# Side-chain recognition between a minibinder and an Arenimonas UPF0102 protein

The target was the UPF0102 protein GCM10010960_09650 from Arenimonas.

Target sequence: MAEDAALAFLTARGLTLLERNARFSVGELDLILLHGDTLVFAEVRQRKSEAFGGAAQSIDARKRRKCALAAQCWLKRNPRFADASCRFDAVLLTGTEDDWRIEWIQGAFVFEDVF

Starting minibinder sequence: MKMEKYRKILEENGFEVSRFLLVFFALIVKAIEDGEDIDEVLEENKDELEPDVVEFIRKYIEKNLQ

The predicted pose of the binder on its target:
């Protein structure tokens, strides 16, 4: 599955999974991880073979707001991370389960970017 | 930055301002400014907010953004 591949990709690069598929009425979070001391909310997107669907593989403003709201809900339920630095990453997968091509966009946005 | 403005608005209306409340208020206002429907946005968010907060946000938006 694309999400499993994204997780394997990230853990191979030193990130530690905290939770997956956290769901709230306001939105949902695919992967929640630690990268050193930074809390990372990673969005996993599977793309057909649109190799250059533009540099704008970016998450639209409405989705960014929903991710930010869901992240705040998660932080409220996980207060040990209340003061953690946070970052939102995107993991873009193209191809098939046997041959994923993966692009990892670190810091696709932060909370301040959605205001 | 609009965050200090929103903090003052909430404090002046009697709310204890946590980071959670501040971020939620700012994001809801931004969604409305971007053209999303007030009823839909508030319905999506009401389960995470106290009812008096939801009512305040609705009134604020109706007076200042609608």
């Amino acid at each position: 599955m694309a999400e499993d591949a994204a997780l394997a990709f990230l853990t191979a690069r030193g990130l530690t999974l905290l939770e997956r598929n956290a769901r709230f009425s306001v939105g949902e979070l695919d992967l929640i991880l630690l990268h050193g001391d930074t809390l990372v909310f990673a969005e996993v997107r599977q793309r057909k073979s649109e190799a250059f669907g533009g540099a704008a593989q970016s998450i639209d403003a409405r989705k960014r707001r929903k991710c930010a709201l869901a992240a705040q809900c998660w932080l409220k339920r996980n207060p040990r991370f209340a003061d953690a630095s946070c970052r939102f990453d995107a993991v873009l997968l193209t191809g098939t389960e046997d041959d994923w091509r993966i692009e990892w966009i670190q810091g696709a946005f932060v909370f301040e970017d959605v205001f | 930055m609009k965050m200090e403005k929103y903090r003052k608005i909430l404090e002046e209306n009697g709310f204890e301002v946590s980071r959670f409340l501040l971020v939620f208020f700012a994001l809801i206002v931004k969604a409305i400014e971007d053209g999303e429907d007030i009823d839909e946005v508030l319905e999506e968010n009401k389960d995470e907010l106290e009812p008096d907060v939801v009512e305040f946000i609705r009134k604020y938006i109706e007076k200042n953004l609608q």

All complexes described here were modeled, and the binding outcomes drawn from them are predictions, not measurements.

## 1. L27V

The edit L27V, in the binder's second helix, made predicted binding much stronger, and the mutant became the incumbent. Leu27 had rested against target Arg65, Ala68, Leu69, Val114 and Phe115. The shorter valine kept only Arg65, Leu69 and Phe115, and binder Phe24 lost touch with target Gln72. Lost contacts do not explain a gain, though leucine may have been too bulky to sit comfortably here.

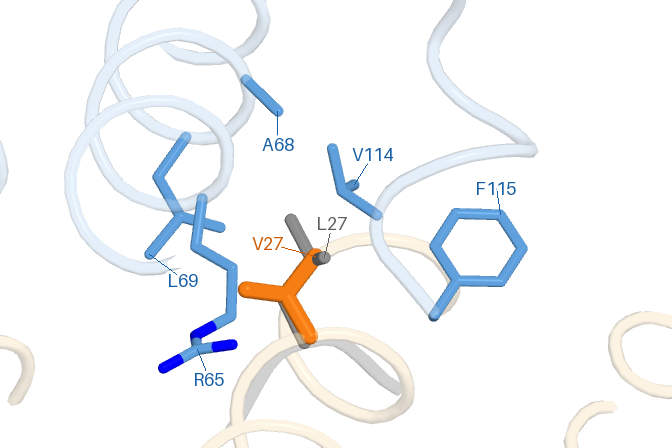
L27V, with the old side chain in gray, the new one in orange, and target Arg65, Ala68, Leu69, Val114 and Phe115 in blue. These views use one predicted model apiece and draw its polar contacts as dashes; the description keeps to bonds found in a majority of the models.

## 2. E44K

With E44K in the third helix, computed binding went down sharply, and the edit was dropped. Binder Glu44 had formed salt bridges with target Arg62 and Lys66. Lys44 made a backbone hydrogen bond to target Ser25 but placed a positive charge near Arg62, while binder Ala31 parted from target Arg65. In this sequence background, exchanging attraction for repulsion probably caused the loss.

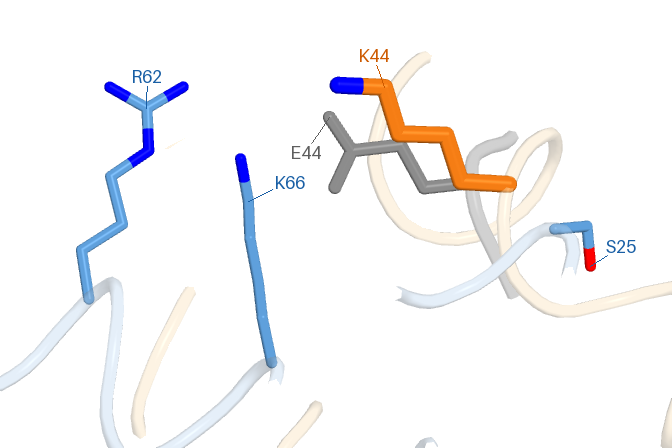
E44K beside target Ser25, Arg62 and Lys66.

## 3. R19M, A26L, V27A and E48L

The mutant combining R19M, A26L, V27A and E48L was a much poorer predicted binder than the incumbent. Binder Met19 gave up the arginine's contact with target Phe111, Leu26 stayed on target Phe115, and Ala27 no longer reached target Arg65. In the third helix, Leu48 met target Val26 where the glutamate had met Cys73. Alanine may have underfilled the space that valine occupied, but no edit could be blamed individually.

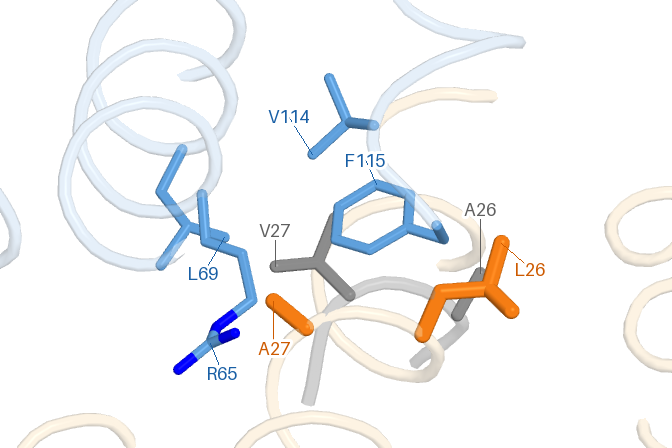
V27A and A26L with target Arg65, Leu69, Val114 and Phe115.

## 4. N45Y

The predicted effect of N45Y was strongly negative, so the incumbent stood. Asn45, in the binder's third helix, had lain against target Val26. Tyrosine preserved that contact and extended to target Leu69. The contacts alone did not account for the result, although a large ring may have been hard to accommodate there.

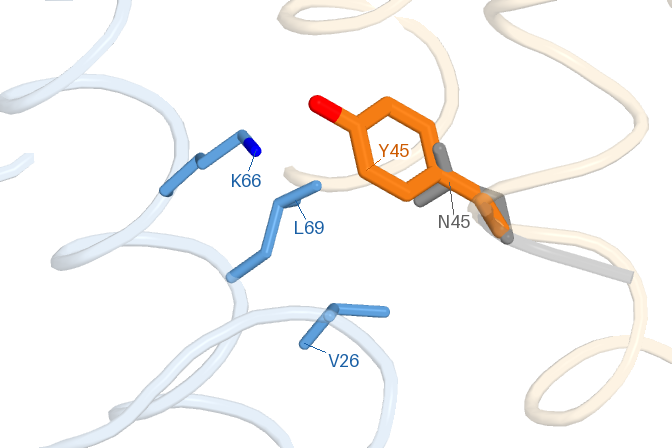
N45Y near target Val26, Lys66 and Leu69.

## 5. A31E

A31E left computed binding essentially unchanged and was not retained. Like the alanine before it, Glu31 in the binder's second helix touched target Arg65, and it added a salt bridge to target Arg62. Meanwhile, binder Glu36 lost its bridge to Arg65. The new ion pair may simply have offset the lost one, with neighboring acids sharing the same basic patch.

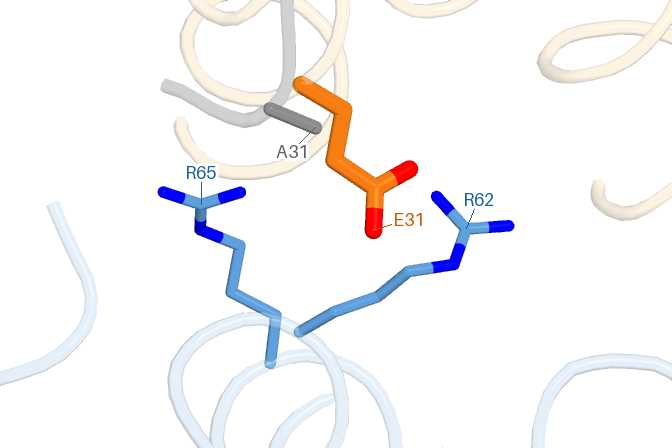
A31E alongside target Arg62 and Arg65.

## 6. E36I

The E36I mutant was predicted to bind far worse and was discarded. From a loop of the binder, Glu36 had formed salt bridges with target Arg62 and Arg65, whereas isoleucine only grazed them. A hydrocarbon side chain cannot balance an arginine's charge, so the loss suggested that this loop position needed its acid.

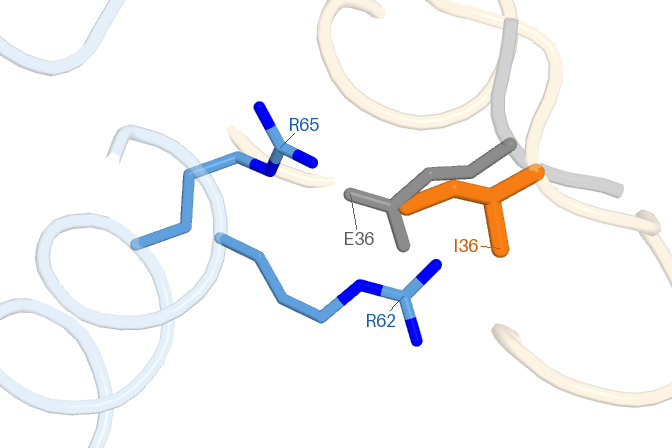
E36I with target Arg62 and Arg65.

## 7. F20L, K30R, E44R and N45I

Together, F20L, K30R, E44R and N45I gave much weaker predicted binding, leaving the incumbent in place. Binder Phe20 had spanned target Gln72, Cys73 and Lys76, but leucine reached only Lys76. Binder Arg30 lay near the like charge of target Arg65, and Arg44 faced target Arg62 and Lys66, formerly the glutamate's partners. Ile45 maintained the contact with target Val26. Reduced packing and charge repulsion were both plausible causes, and this mutant could not separate them.

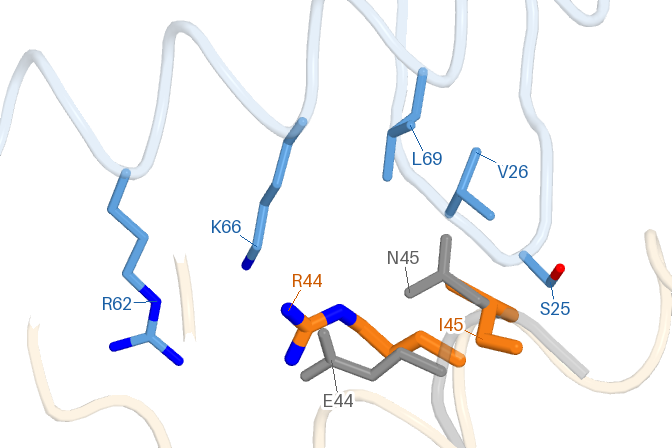
E44R and N45I among target Ser25, Val26, Arg62, Lys66 and Leu69.

## 8. M3K and A31D

Computed binding went up with M3K and A31D, and both joined L27V in the incumbent. In the binder's first helix, Lys3 preserved the methionine's contact with target Phe115 and added a salt bridge to target Glu112. Lysine suits such a site because its charge sits at the end of a nonpolar stem. Binder Asp31 paired with target Arg65 as Glu36 relinquished that partner. Binder Lys2 and Leu22 also came against Phe115, while Lys30 left it. Either new salt bridge, or the rearranged packing, could have supplied the gain.

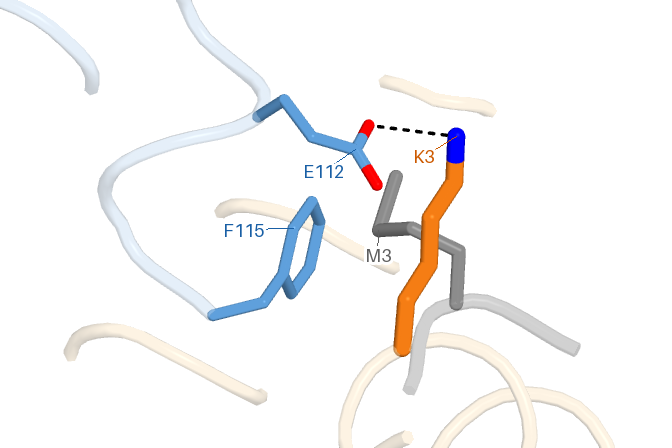
M3K next to target Glu112 and Phe115.

## 9. R19M, K30R, E44K and N45S

The mutant carrying R19M, K30R, E44K and N45S was a better predicted binder and became the incumbent with all four edits. Binder Met19 touched both target Phe111 and Phe115, where arginine had touched only Phe111. Arg30 remained against target Arg65 and added a hydrogen bond to the backbone of Phe115. Ser45 made only faint contact with target Val26. Elsewhere, binder Glu48 gained a salt bridge to target Arg77 and a backbone hydrogen bond to Lys76, and binder Asp34 gained a backbone hydrogen bond to target Arg62.

E44K had been strongly unfavorable alone. This time the glutamate had been paired only with target Lys66, and the lysine kept the backbone bond to target Ser25 without closely approaching Arg62. The charge reversal may therefore have cost less, or the accompanying edits may have outweighed it.

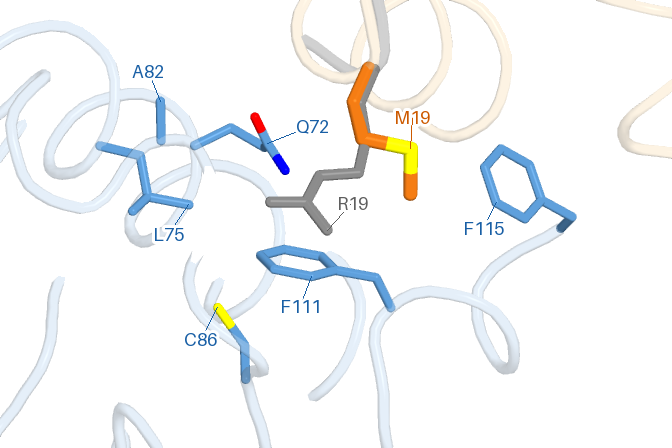
R19M with target Gln72, Leu75, Ala82, Cys86, Phe111 and Phe115.

## 10. M19F, F20S, L22D and S45L

Predicted binding was far weaker after M19F, F20S, L22D and S45L, and none was kept. Binder Phe19 retained the methionine's partners, and Leu45 settled against target Val26. Ser20 hydrogen-bonded to target Gln72 but lost the ring's packing across Gln72, Cys73 and Lys76. Asp22 put a carboxylate against target Phe115 in place of a nonpolar side chain. Both F20S and L22D were chemically plausible liabilities, though neither was tested alone.

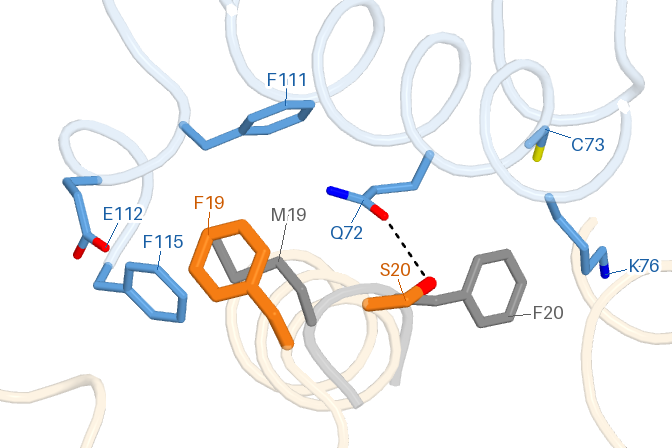
M19F and F20S with target Gln72, Cys73, Lys76, Phe111, Glu112 and Phe115.

## 11. V27W

V27W had a large negative predicted effect, and the incumbent kept its valine. Tryptophan still met target Arg65 and Leu69 but exchanged Val114 for Val26. Along the same helix, binder Met19, Phe24 and Asp34 lost interactions with target Phe111, Cys73 and Arg62, respectively, although other contacts formed. Taken with the earlier advantage of valine over leucine, this suggested that position 27 had little room for bulk.

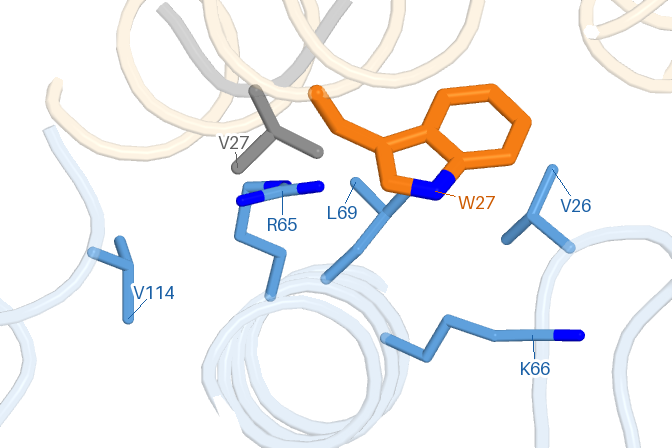
V27W amid target Val26, Arg65, Lys66, Leu69 and Val114.

## 12. D34T

The D34T mutant was predicted to bind about as well as the incumbent and did not replace it. Asp34, late in the binder's second helix, had made a salt bridge to target Arg65 and a backbone hydrogen bond to Arg62. Threonine offered a hydrogen bond to Arg65 instead. A neutral polar contact apparently sufficed, perhaps because binder Asp31 already supplied a countercharge.

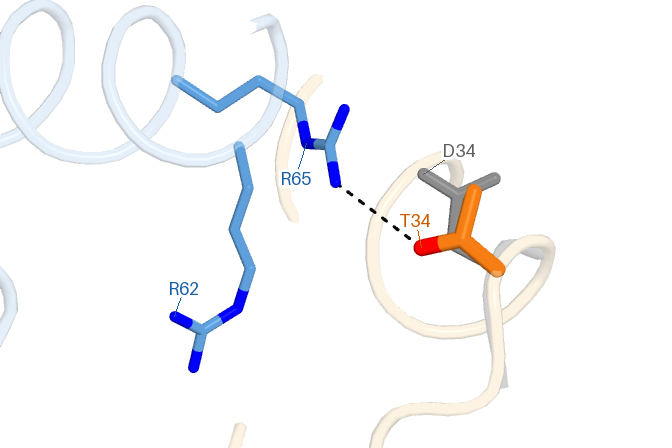
D34T beside target Arg62 and Arg65.

## 13. M19R, F20H, V23F and V27A

Combining M19R, F20H, V23F and V27A lowered computed binding, so the incumbent remained. Binder Arg19 left target Phe111 and Phe115 for a hydrogen bond to Gln72, while His20 covered the same residues as phenylalanine had. Phe23 traded target Ala68 for Phe111, and Ala27 fell short of target Val114. Binder Tyr6 and Leu22 also separated from Phe115, and binder Lys3 lost its bridge to target Glu112. A looser hold on the target's C-terminal segment may have been the combined consequence.

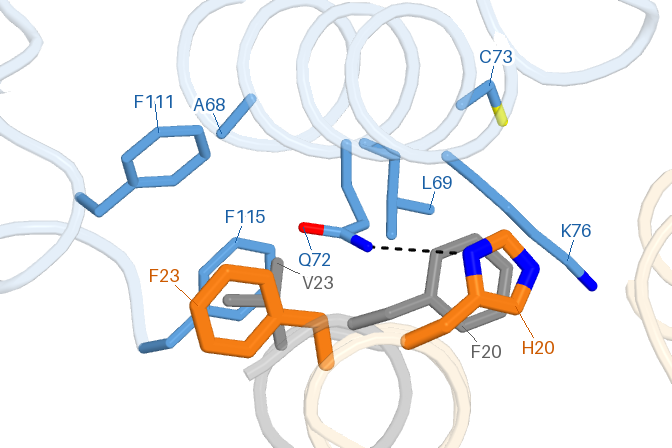
V23F and F20H with target Ala68, Leu69, Gln72, Cys73, Lys76, Phe111 and Phe115.

## 14. K3T and R30P

K3T with R30P produced a much poorer predicted binder, which was set aside. In the incumbent, Lys3 had engaged target Glu112 and Phe115, and Arg30 had engaged target Arg65 and the Phe115 backbone. The mutant could not be placed reliably on the target, so its contacts were unknown. Proline lacks the amide hydrogen needed for helical hydrogen bonding and may have disrupted the second helix, but K3T could also have contributed.

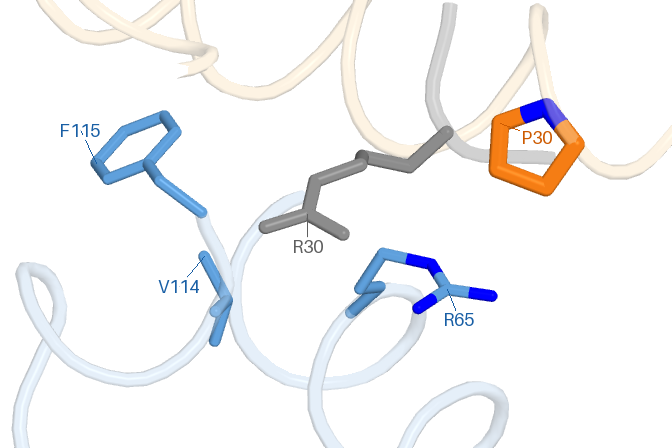
R30P with target Arg65, Val114 and Phe115.

## 15. K3M, V27I, D31E and D34H

The predicted effect of K3M, V27I, D31E and D34H was negative, and the edits were not adopted. Binder Ile27 had the same partners as valine. Met3 stayed on target Phe115 but could not form a salt bridge with Glu112. Glu31 touched target Arg65 without forming an ion pair, and His34 found no lasting partner. Since the salt bridge from position 34 had been dispensable alone, the simultaneous loss of charge pairs was a likelier explanation.

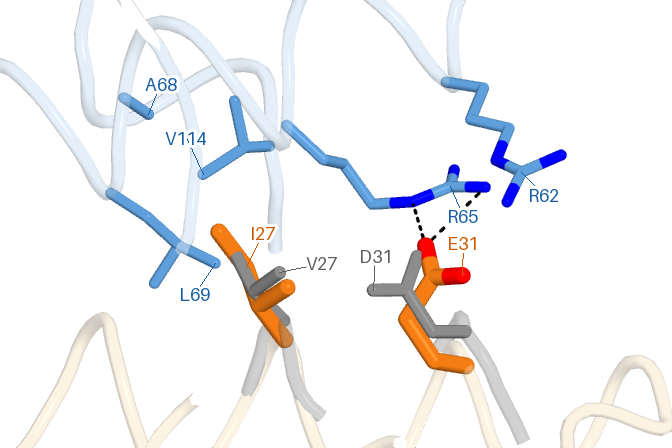
V27I and D31E near target Arg62, Arg65, Ala68, Leu69 and Val114.

## 16. F24Y and D34Q

With F24Y and D34Q, the mutant was predicted to bind worse than the incumbent. Binder Phe24 had nestled among target Val26, Leu69 and Cys73, but tyrosine retained only Leu69. Gln34 merely brushed target Arg65, losing the aspartate's polar interactions. The added hydroxyl may have suited the nonpolar patch poorly, although its effect could not be separated from that of D34Q.

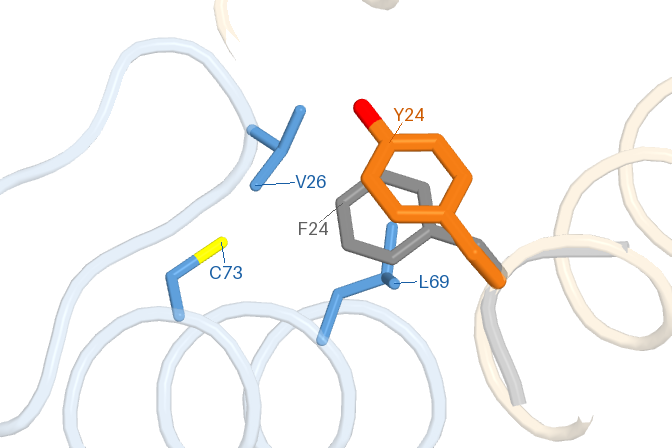
F24Y with target Val26, Leu69 and Cys73.

## The resulting design

Mutant 9 was the best design overall. It carried M3K, R19M, L27V, K30R, A31D, E44K and N45S, its interface was modeled with confidence, and its predicted binding was far stronger than that of the starting design.

Final sequence: MKKEKYRKILEENGFEVSMFLLVFFAVIVRDIEDGEDIDEVLEKSKDELEPDVVEFIRKYIEKNLQ

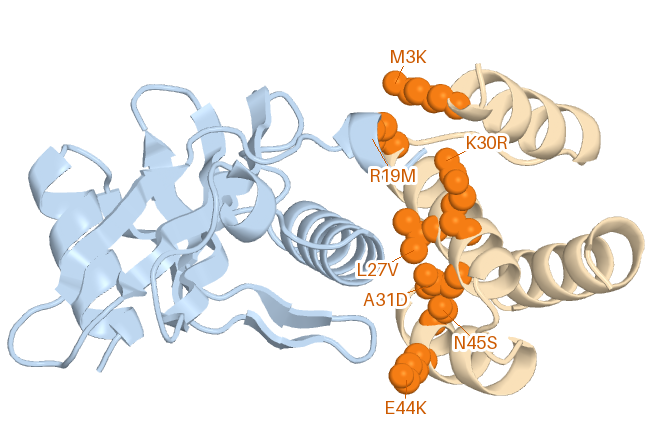
The whole final complex, with the target in pale blue, the binder in pale orange, and side chains that differ from the start as orange spheres.

## What the predictions favored

The predictions favored a nonpolar face on the binder's second helix, with Phe20 across target Gln72, Cys73 and Lys76, Val23 against Ala68, and Phe24 among Val26, Leu69 and Cys73. The clearest preference was for compact valine at position 27, which far outperformed leucine and tryptophan in single edits. Support for positions 20, 23 and 24 came only from contacts and combined edits.

Around target Phe111 and Phe115, the favored design offered nonpolar surface from binder Met19, Leu22 and Ala26. Binder Lys3 paired with target Glu112, and binder Arg30 bonded to the Phe115 backbone. Acids faced the target's basic residues: binder Glu36 at Arg62, Asp31 and Asp34 at Arg65, and Glu48 at Lys76 and Arg77. Of these, Glu36 had the most direct support, while position 34 tolerated threonine.

The predictions argued against bulk at binder position 27, tyrosine at 45 and a hydrophobic replacement for Glu36. Less directly, they disfavored removing the ring at 20 or placing proline at 30. A positive charge at 44 depended on its surroundings and was best avoided wherever it came close to target Arg62.